# Minibinder substitutions against a Leucobacter M23 family peptidase

The target is an M23 family peptidase from Leucobacter.

Target sequence: MTSPHTLLIAPLLAVLPLLTNAGGGAAPHPDLPQRPLQSPAARGSGGPPAAAPLWVPPLGVPLDVSGPYRAPPNRYGAGHRGIDLVARPGGAVIAPAGGSVSFVGSVVDREVVSIRIDGRTVYSLEPVSSELAVGAAVVSGETIGGVAGGGHCEEECVHLGVRVDGEYVNPLRYFLRRPVLLPLE

Starting binder: QGTESFDEIAKRLAAELYKNPKDVDKLIEEVIKQIKKYFQKNGMPPPEEAIEAFMNVIFEYMDEYQRQ

Structure prediction before any mutation:
Amino acid sequence: MTSPHTLLIAPLLAVLPLLTNAGGGAAPHPDLPQRPLQSPAARGSGGPPAAAPLWVPPLGVPLDVSGPYRAPPNRYGAGHRGIDLVARPGGAVIAPAGGSVSFVGSVVDREVVSIRIDGRTVYSLEPVSSELAVGAAVVSGETIGGVAGGGHCEEECVHLGVRVDGEYVNPLRYFLRRPVLLPLE
Amino acid sequence: QGTESFDEIAKRLAAELYKNPKDVDKLIEEVIKQIKKYFQKNGMPPPEEAIEAFMNVIFEYMDEYQRQ
Repeated sequence: MTSPHTLLIAPLLAVLPLLTNAGGGAAPHPDLPQRPLQSPAARGSGGPPAAAPLWVPPLGVPLDVSGPYRAPPNRYGAGHRGIDLVARPGGAVIAPAGGSVSFVGSVVDREVVSIRIDGRTVYSLEPVSSELAVGAAVVSGETIGGVAGGGHCEEECVHLGVRVDGEYVNPLRYFLRRPVLLPLE
Repeated sequence: QGTESFDEIAKRLAAELYKNPKDVDKLIEEVIKQIKKYFQKNGMPPPEEAIEAFMNVIFEYMDEYQRQ
């Protein structure tokens, strides 16, 4: 049998859509140990601002979570890197938050739409069939596609994944008021 | 001629990683490196979201094994 690493290269030619030509070079983040996460520390505003608007449920109805988020123990561990939301076949899918389309296409056996909100946050929805193009602007609540087949959802759910600075987070934090009681130090 | 489909590859890698968790990070890093190398050979930067989406299929299958 041939090496598994060699076989992975050959099949990728047939899978990726022609839309992989986005010039999205990753900007190196300025990783400073002096609490760069307090980059708003340069702003000095410690007081809570007006809360950011809650995200709109992507299926146009209150969330019905059939598959909860389960944080993986490490970057490559087993877990559930998003939430599954009960859906109806062919149902409309709307943008929970505004941004620009960073990816749309088939991956393995499901269609995926990813939308970048800003330099730190991107979300993805699958299986979702969309006619949007990479770079298209979307506003919160805009129809972005329809529930499609494939993946573990098989038309019965839509998986929402959210990454912040490259790390998956529990998406529910965007649909609930932010808790004032944070996890303990 | 029967190159594996990406689904078959993802299932096989997930099973291997689940059964042999030793050095799992190295194996995954090598898979990502090979994907990036393929895009670089074709004069294109690797699309981060495509790589991430493929890795998420592998993670999905690993999660299924953990939940049996």

All structures and effects on binding described here are computed, and none has been measured in the lab.

## Design 1: A53G/F59D

The starting binder is the initial reference. In its third helix, Ala53 rests against the target's Val107, and Phe59 against Tyr76 and Arg81. The predicted effect of A53G/F59D is negative, and the model finds no reliable placement for the binder. Both substitutions remove nonpolar surface and glycine can loosen a helix, so either could be responsible.

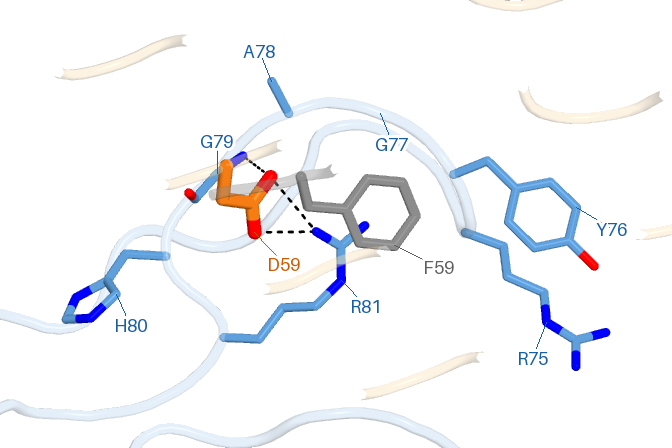
F59D near target Tyr76 and Arg81, with the old side chain gray, the new one orange and target residues blue. Here and below, any dashes link polar atoms that lie close in one sampled model; the description keeps to bonds found in a majority of the models.

## Design 2: V57R

Val57, also in helix 3, lies against the target's Val108 and Arg110. With V57R the design ranks lower and has no dependable docking position. A long, positive side chain probably fits poorly beside a valine and another arginine.

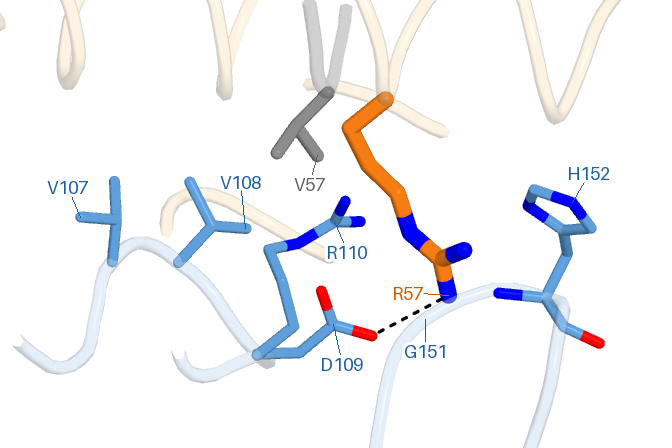
V57R with target Val108 and Arg110.

## Design 3: F59W/Q66M

Phe59 meets the target's Tyr76 and Arg81, while Gln66 touches Ala78. F59W/Q66M ranks about level with the reference, which stays. Trp59 keeps both partners and reaches Tyr168, and Met66 still touches Ala78. The site seems to accept a larger ring without rewarding it.

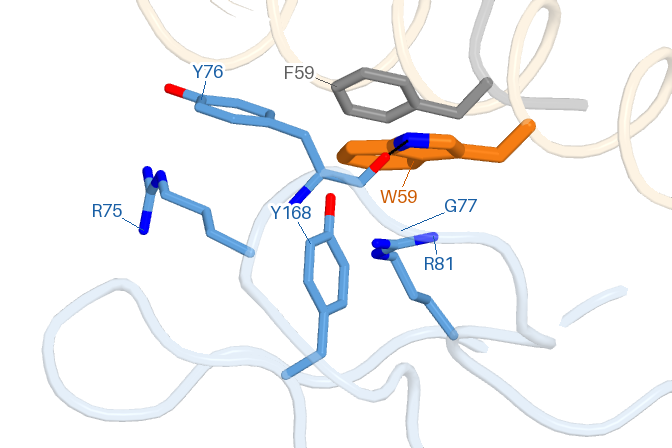
F59W with target Tyr76, Arg81 and Tyr168.

## Design 4: E52Q/D63E

In the binder, Glu52 contacts the target's Arg163 and hydrogen-bonds to Tyr168. Asp63 forms a salt bridge with Arg70 and touches Gly79. E52Q/D63E leaves the modelled interaction essentially unchanged and is not kept. Both new residues preserve these contacts, which may explain the tolerance, and Glu63 adds a hydrogen bond to the target's His80 backbone.

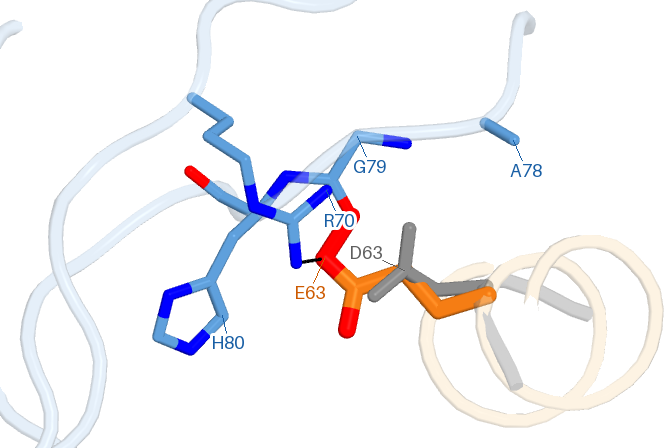
D63E with target Arg70, Gly79 and His80.

## Design 5: D63Y

D63Y replaces the aspartate that pairs with the target's Arg70. This design is predicted to bind more weakly. Tyr63 lies along Arg70, Gly79 and His80 but cannot form a salt bridge, suggesting that charge matters more here than contact area.

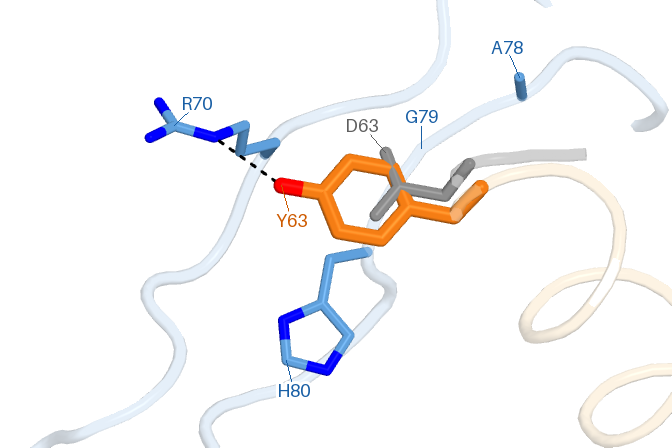
D63Y with target Arg70, Gly79 and His80.

## Design 6: E49W/D63Y

Glu49, early in helix 3, leans on the target's Phe103 and forms a salt bridge with Arg116, while Asp63 pairs with Arg70. E49W/D63Y is computed to be strongly unfavorable, and no trustworthy complex emerges. The drop exceeds that of D63Y alone, so replacing Glu49 probably adds to the damage.

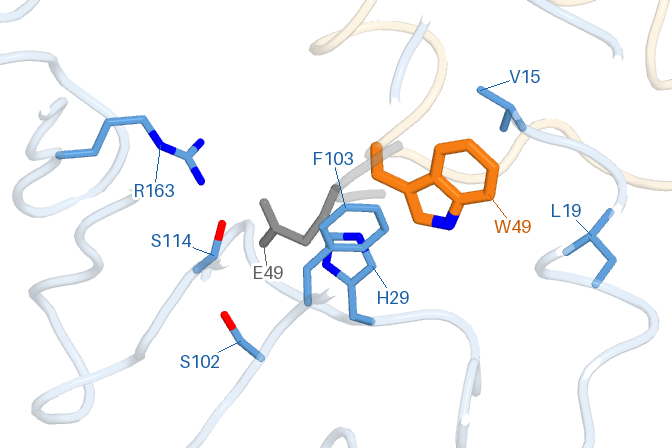
E49W with target Ser102, Phe103 and Arg163.

## Design 7: E49T

E49T changes only the glutamate that meets the target's Phe103 and Arg116. The design ranks far lower, and its placement is uncertain. Threonine is short, uncharged and a poor helix former. Since bulky tryptophan also accompanies a large drop, loss of the carboxylate is the likeliest shared cause.

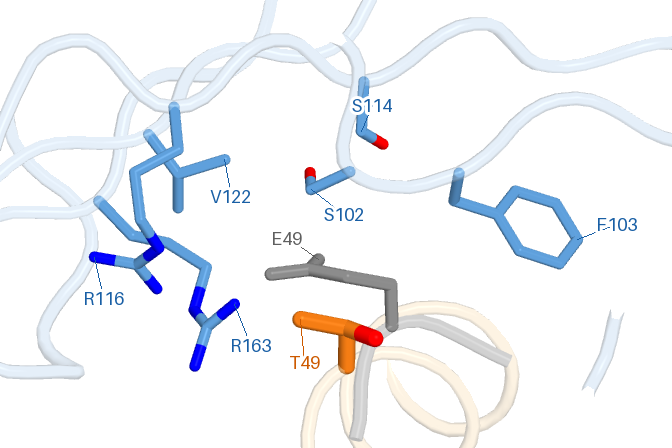
E49T laid onto the earlier design's pose, with target Phe103, Arg116 and Arg163.

## Design 8: Q34A/A50G

Gln34 in helix 2 has no lasting contact with the target, and Ala50 in helix 3 sits against its Phe103. The predicted effect of Q34A/A50G is positive, and this design becomes the reference. The binder repositions, with Gly50 only grazing Phe103 and Ala34 making no consistent contact. The contacts do not explain the gain, and neither substitution can be credited alone.

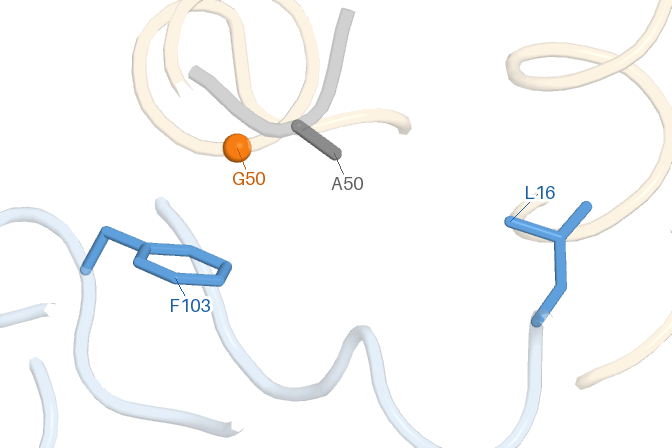
A50G with target Leu16 and Phe103.

## Design 9: P47L/E49W

In the new reference, the loop residue Pro47 touches the target's Phe103, and Glu49 meets Ser102 and pairs with Arg116. The modelled interaction gets much weaker with P47L/E49W. Leu47 loses hold of the target, and Trp49 only brushes Ser102 and Phe103. This again fits a need for the Arg116 salt bridge, although removing proline may also disturb the loop.

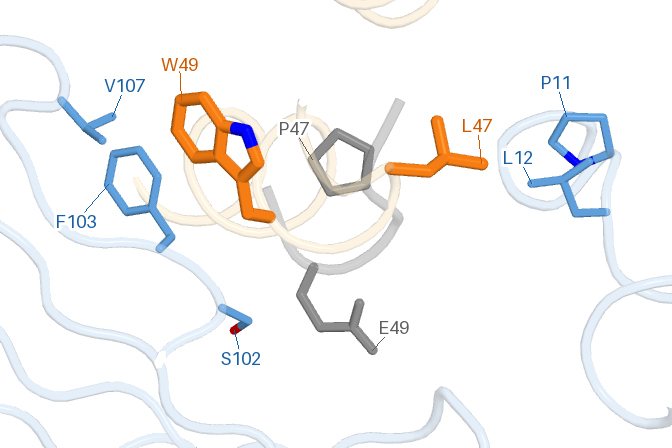
P47L/E49W with target Ser102 and Phe103, the old binder laid onto the new pose.

## Design 10: E4Q/E52F

Glu4, near the binder's N-terminus, makes no persistent target contact. Glu52 touches the target's Arg163 and hydrogen-bonds to Tyr168. The predicted effect of E4Q/E52F is roughly neutral, so the reference stands. Gln4 remains unengaged, and Phe52 lies against Arg163 without the hydrogen bond, which therefore looks dispensable.

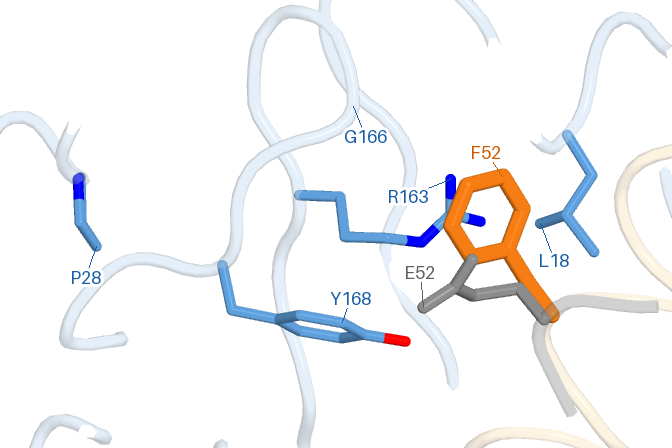
E52F with target Arg163 and Tyr168.

## Design 11: D7F/N56F

Asp7 in helix 1 touches the target's Val108 and sits near the like-charged Asp109. Asn56 in helix 3 hydrogen-bonds to Tyr168. D7F/N56F is computed to be unfavorable. Phe7 keeps Val108, while Phe56 wedges among target residues including Val112, Ser124, Glu126 and His159, and the binder shifts. Covering polar groups with a ring that cannot hydrogen-bond to them may be costly, but Phe7 could also contribute.

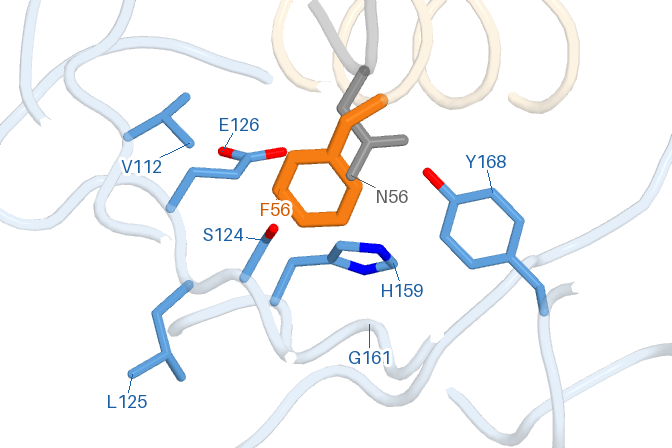
N56F with target Val112, Ser124, Glu126 and His159.

## Design 12: P46M/N56Y

Pro46 lies in a binder loop with no regular target contact, and Asn56 bonds to the target's Tyr168. P46M/N56Y ranks about the same and is not adopted. Met46 gains no partner. Tyr56 contacts the target's Arg81 and Glu126 and hydrogen-bonds to His159. Its hydroxyl may suit this polar site better than phenylalanine does, though the accompanying substitutions differ.

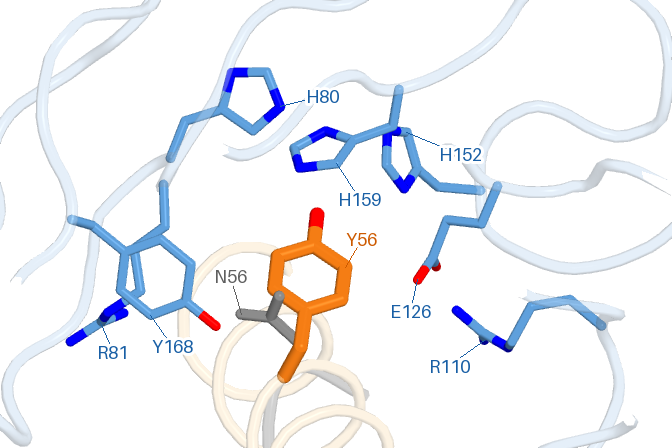
N56Y with target Arg81, Glu126 and His159.

## Design 13: D7G

D7G removes the side chain that touches the target's Val108 near Asp109. Predicted binding hardly changes, and the reference is retained. Gly7 makes only a glancing contact with Val108. Relief of charge repulsion may offset the lost packing, or the position may matter little.

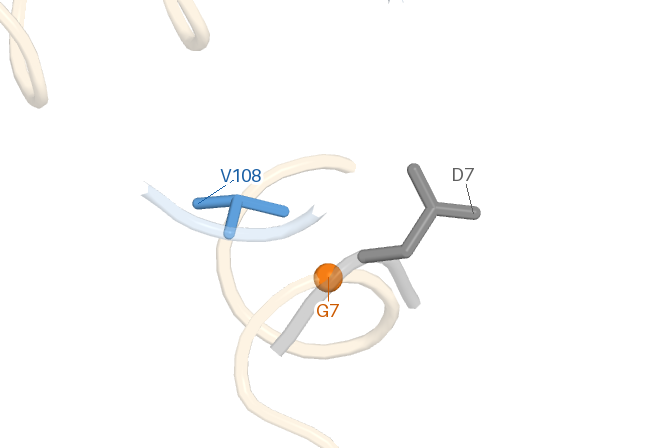
D7G with target Val108, the old binder laid onto the new pose.

## Design 14: L13F

Leu13 in helix 1 has no stable contact with the target. The L13F design is predicted to bind more tightly and takes over as the reference. Phe13 has no stable contact either, but the binder shifts and its Glu52 gains a salt bridge to the target's Arg163. The benefit may be indirect, perhaps through the packing of the binder's own helices.

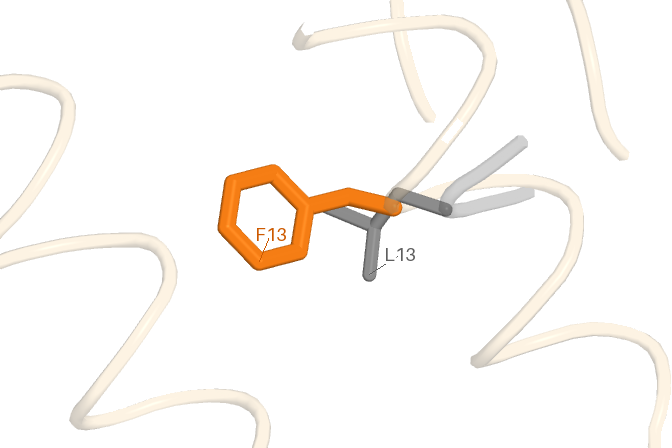
L13F, the old binder laid onto the new pose, with no target residue close enough to draw.

## Design 15: D63S

Asp63 still pairs with the target's Arg70 and touches Gly79. With D63S, the modelled interaction gets weaker. Ser63 hydrogen-bonds to the Gly79 backbone, but the Arg70 salt bridge is gone, as is one between binder Glu49 and target Arg163. Small and large neutral residues both rank lower here while glutamate is tolerated, which points to charge.

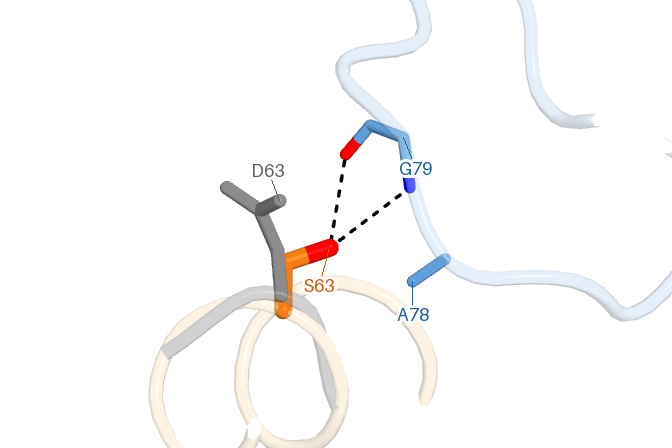
D63S with target Ala78 and Gly79, the old binder laid onto the new pose.

## Design 16: V24R/E52H

Val24 in helix 2 just grazes the target's Tyr76. Glu52 forms a salt bridge with Arg163 and a hydrogen bond with Tyr168. V24R/E52H is computed to be favorable and becomes the reference. Arg24 lies against Tyr76 and hydrogen-bonds to its backbone and to Asn74, and binder Asp25 also meets Tyr76. His52 hydrogen-bonds to Arg163. A firmer hold on the Tyr76 loop is a plausible cause, but neither substitution is tested alone.

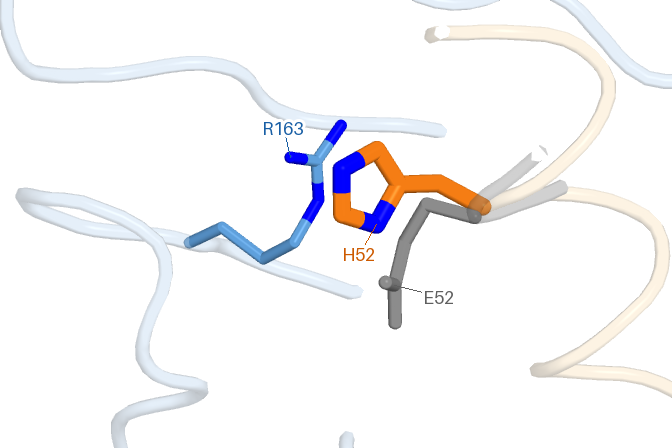
E52H with target Arg163, the old binder laid onto the new pose.

## Design 17: F59N

Phe59 rests against the target's Tyr76 and Arg81. F59N ranks lower than the reference. Asn59 keeps Arg81 but loses Tyr76. Together with the tolerated tryptophan and the lower-ranked design containing aspartate, this suggests that the site needs a large ring.

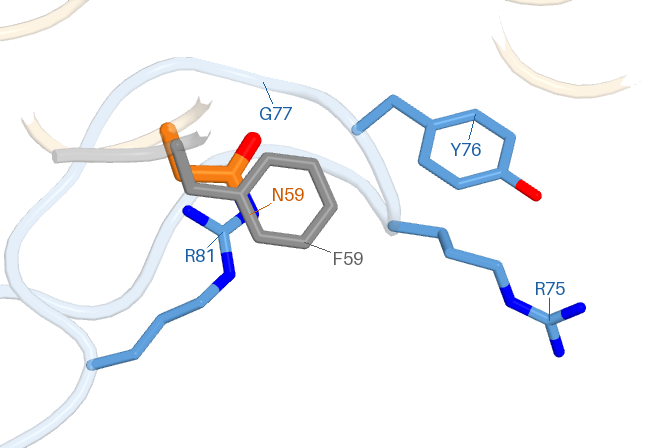
F59N with target Tyr76 and Arg81.

## The resulting binder

Design 16 is the best overall, carrying L13F/V24R/Q34A/A50G/E52H. It ranks far higher than the starting binder, and its interface is predicted with confidence.

Final sequence: QGTESFDEIAKRFAAELYKNPKDRDKLIEEVIKAIKKYFQKNGMPPPEEGIHAFMNVIFEYMDEYQRQ

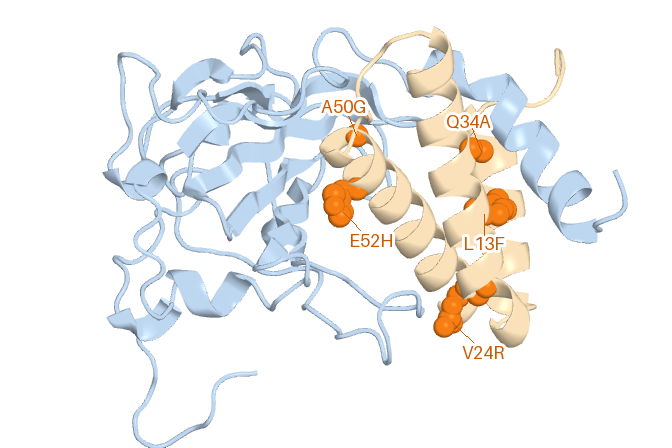
The final complex, with the target pale blue, the binder pale orange and side chains that differ from the start as orange spheres.

## What the predictions favor against this target

Helix 3 carries the core of the modelled interface. The predictions favor acidic residues facing the target's arginines: glutamate at binder position 49 for Arg116 and Arg163, and aspartate or glutamate at 63 for Arg70. Binder Glu60 also pairs with Arg110 and hydrogen-bonds to His152, though it is never varied. Position 59 appears to need an aromatic ring against Tyr76 and Arg81. Small nonpolar residues at 53 and 57 fit against Val107 and Val108, while positions 7 and 52 look more permissive.

Outside helix 3, the best design uses Arg24 to hold the target's Asn74 and Tyr76. Nonpolar residues of helices 1 and 2, including Ile9, Phe13, Val31 and Ile35, cover the target's leucine-rich N-terminal helix, although Phe13 shows no such contact when first introduced.

The predictions argue against removing the charge at 49 or 63, placing arginine at 57, or putting a small polar residue at 59. Larger rings that add contacts at 56, 59 or 63 bring no predicted gain in these designs.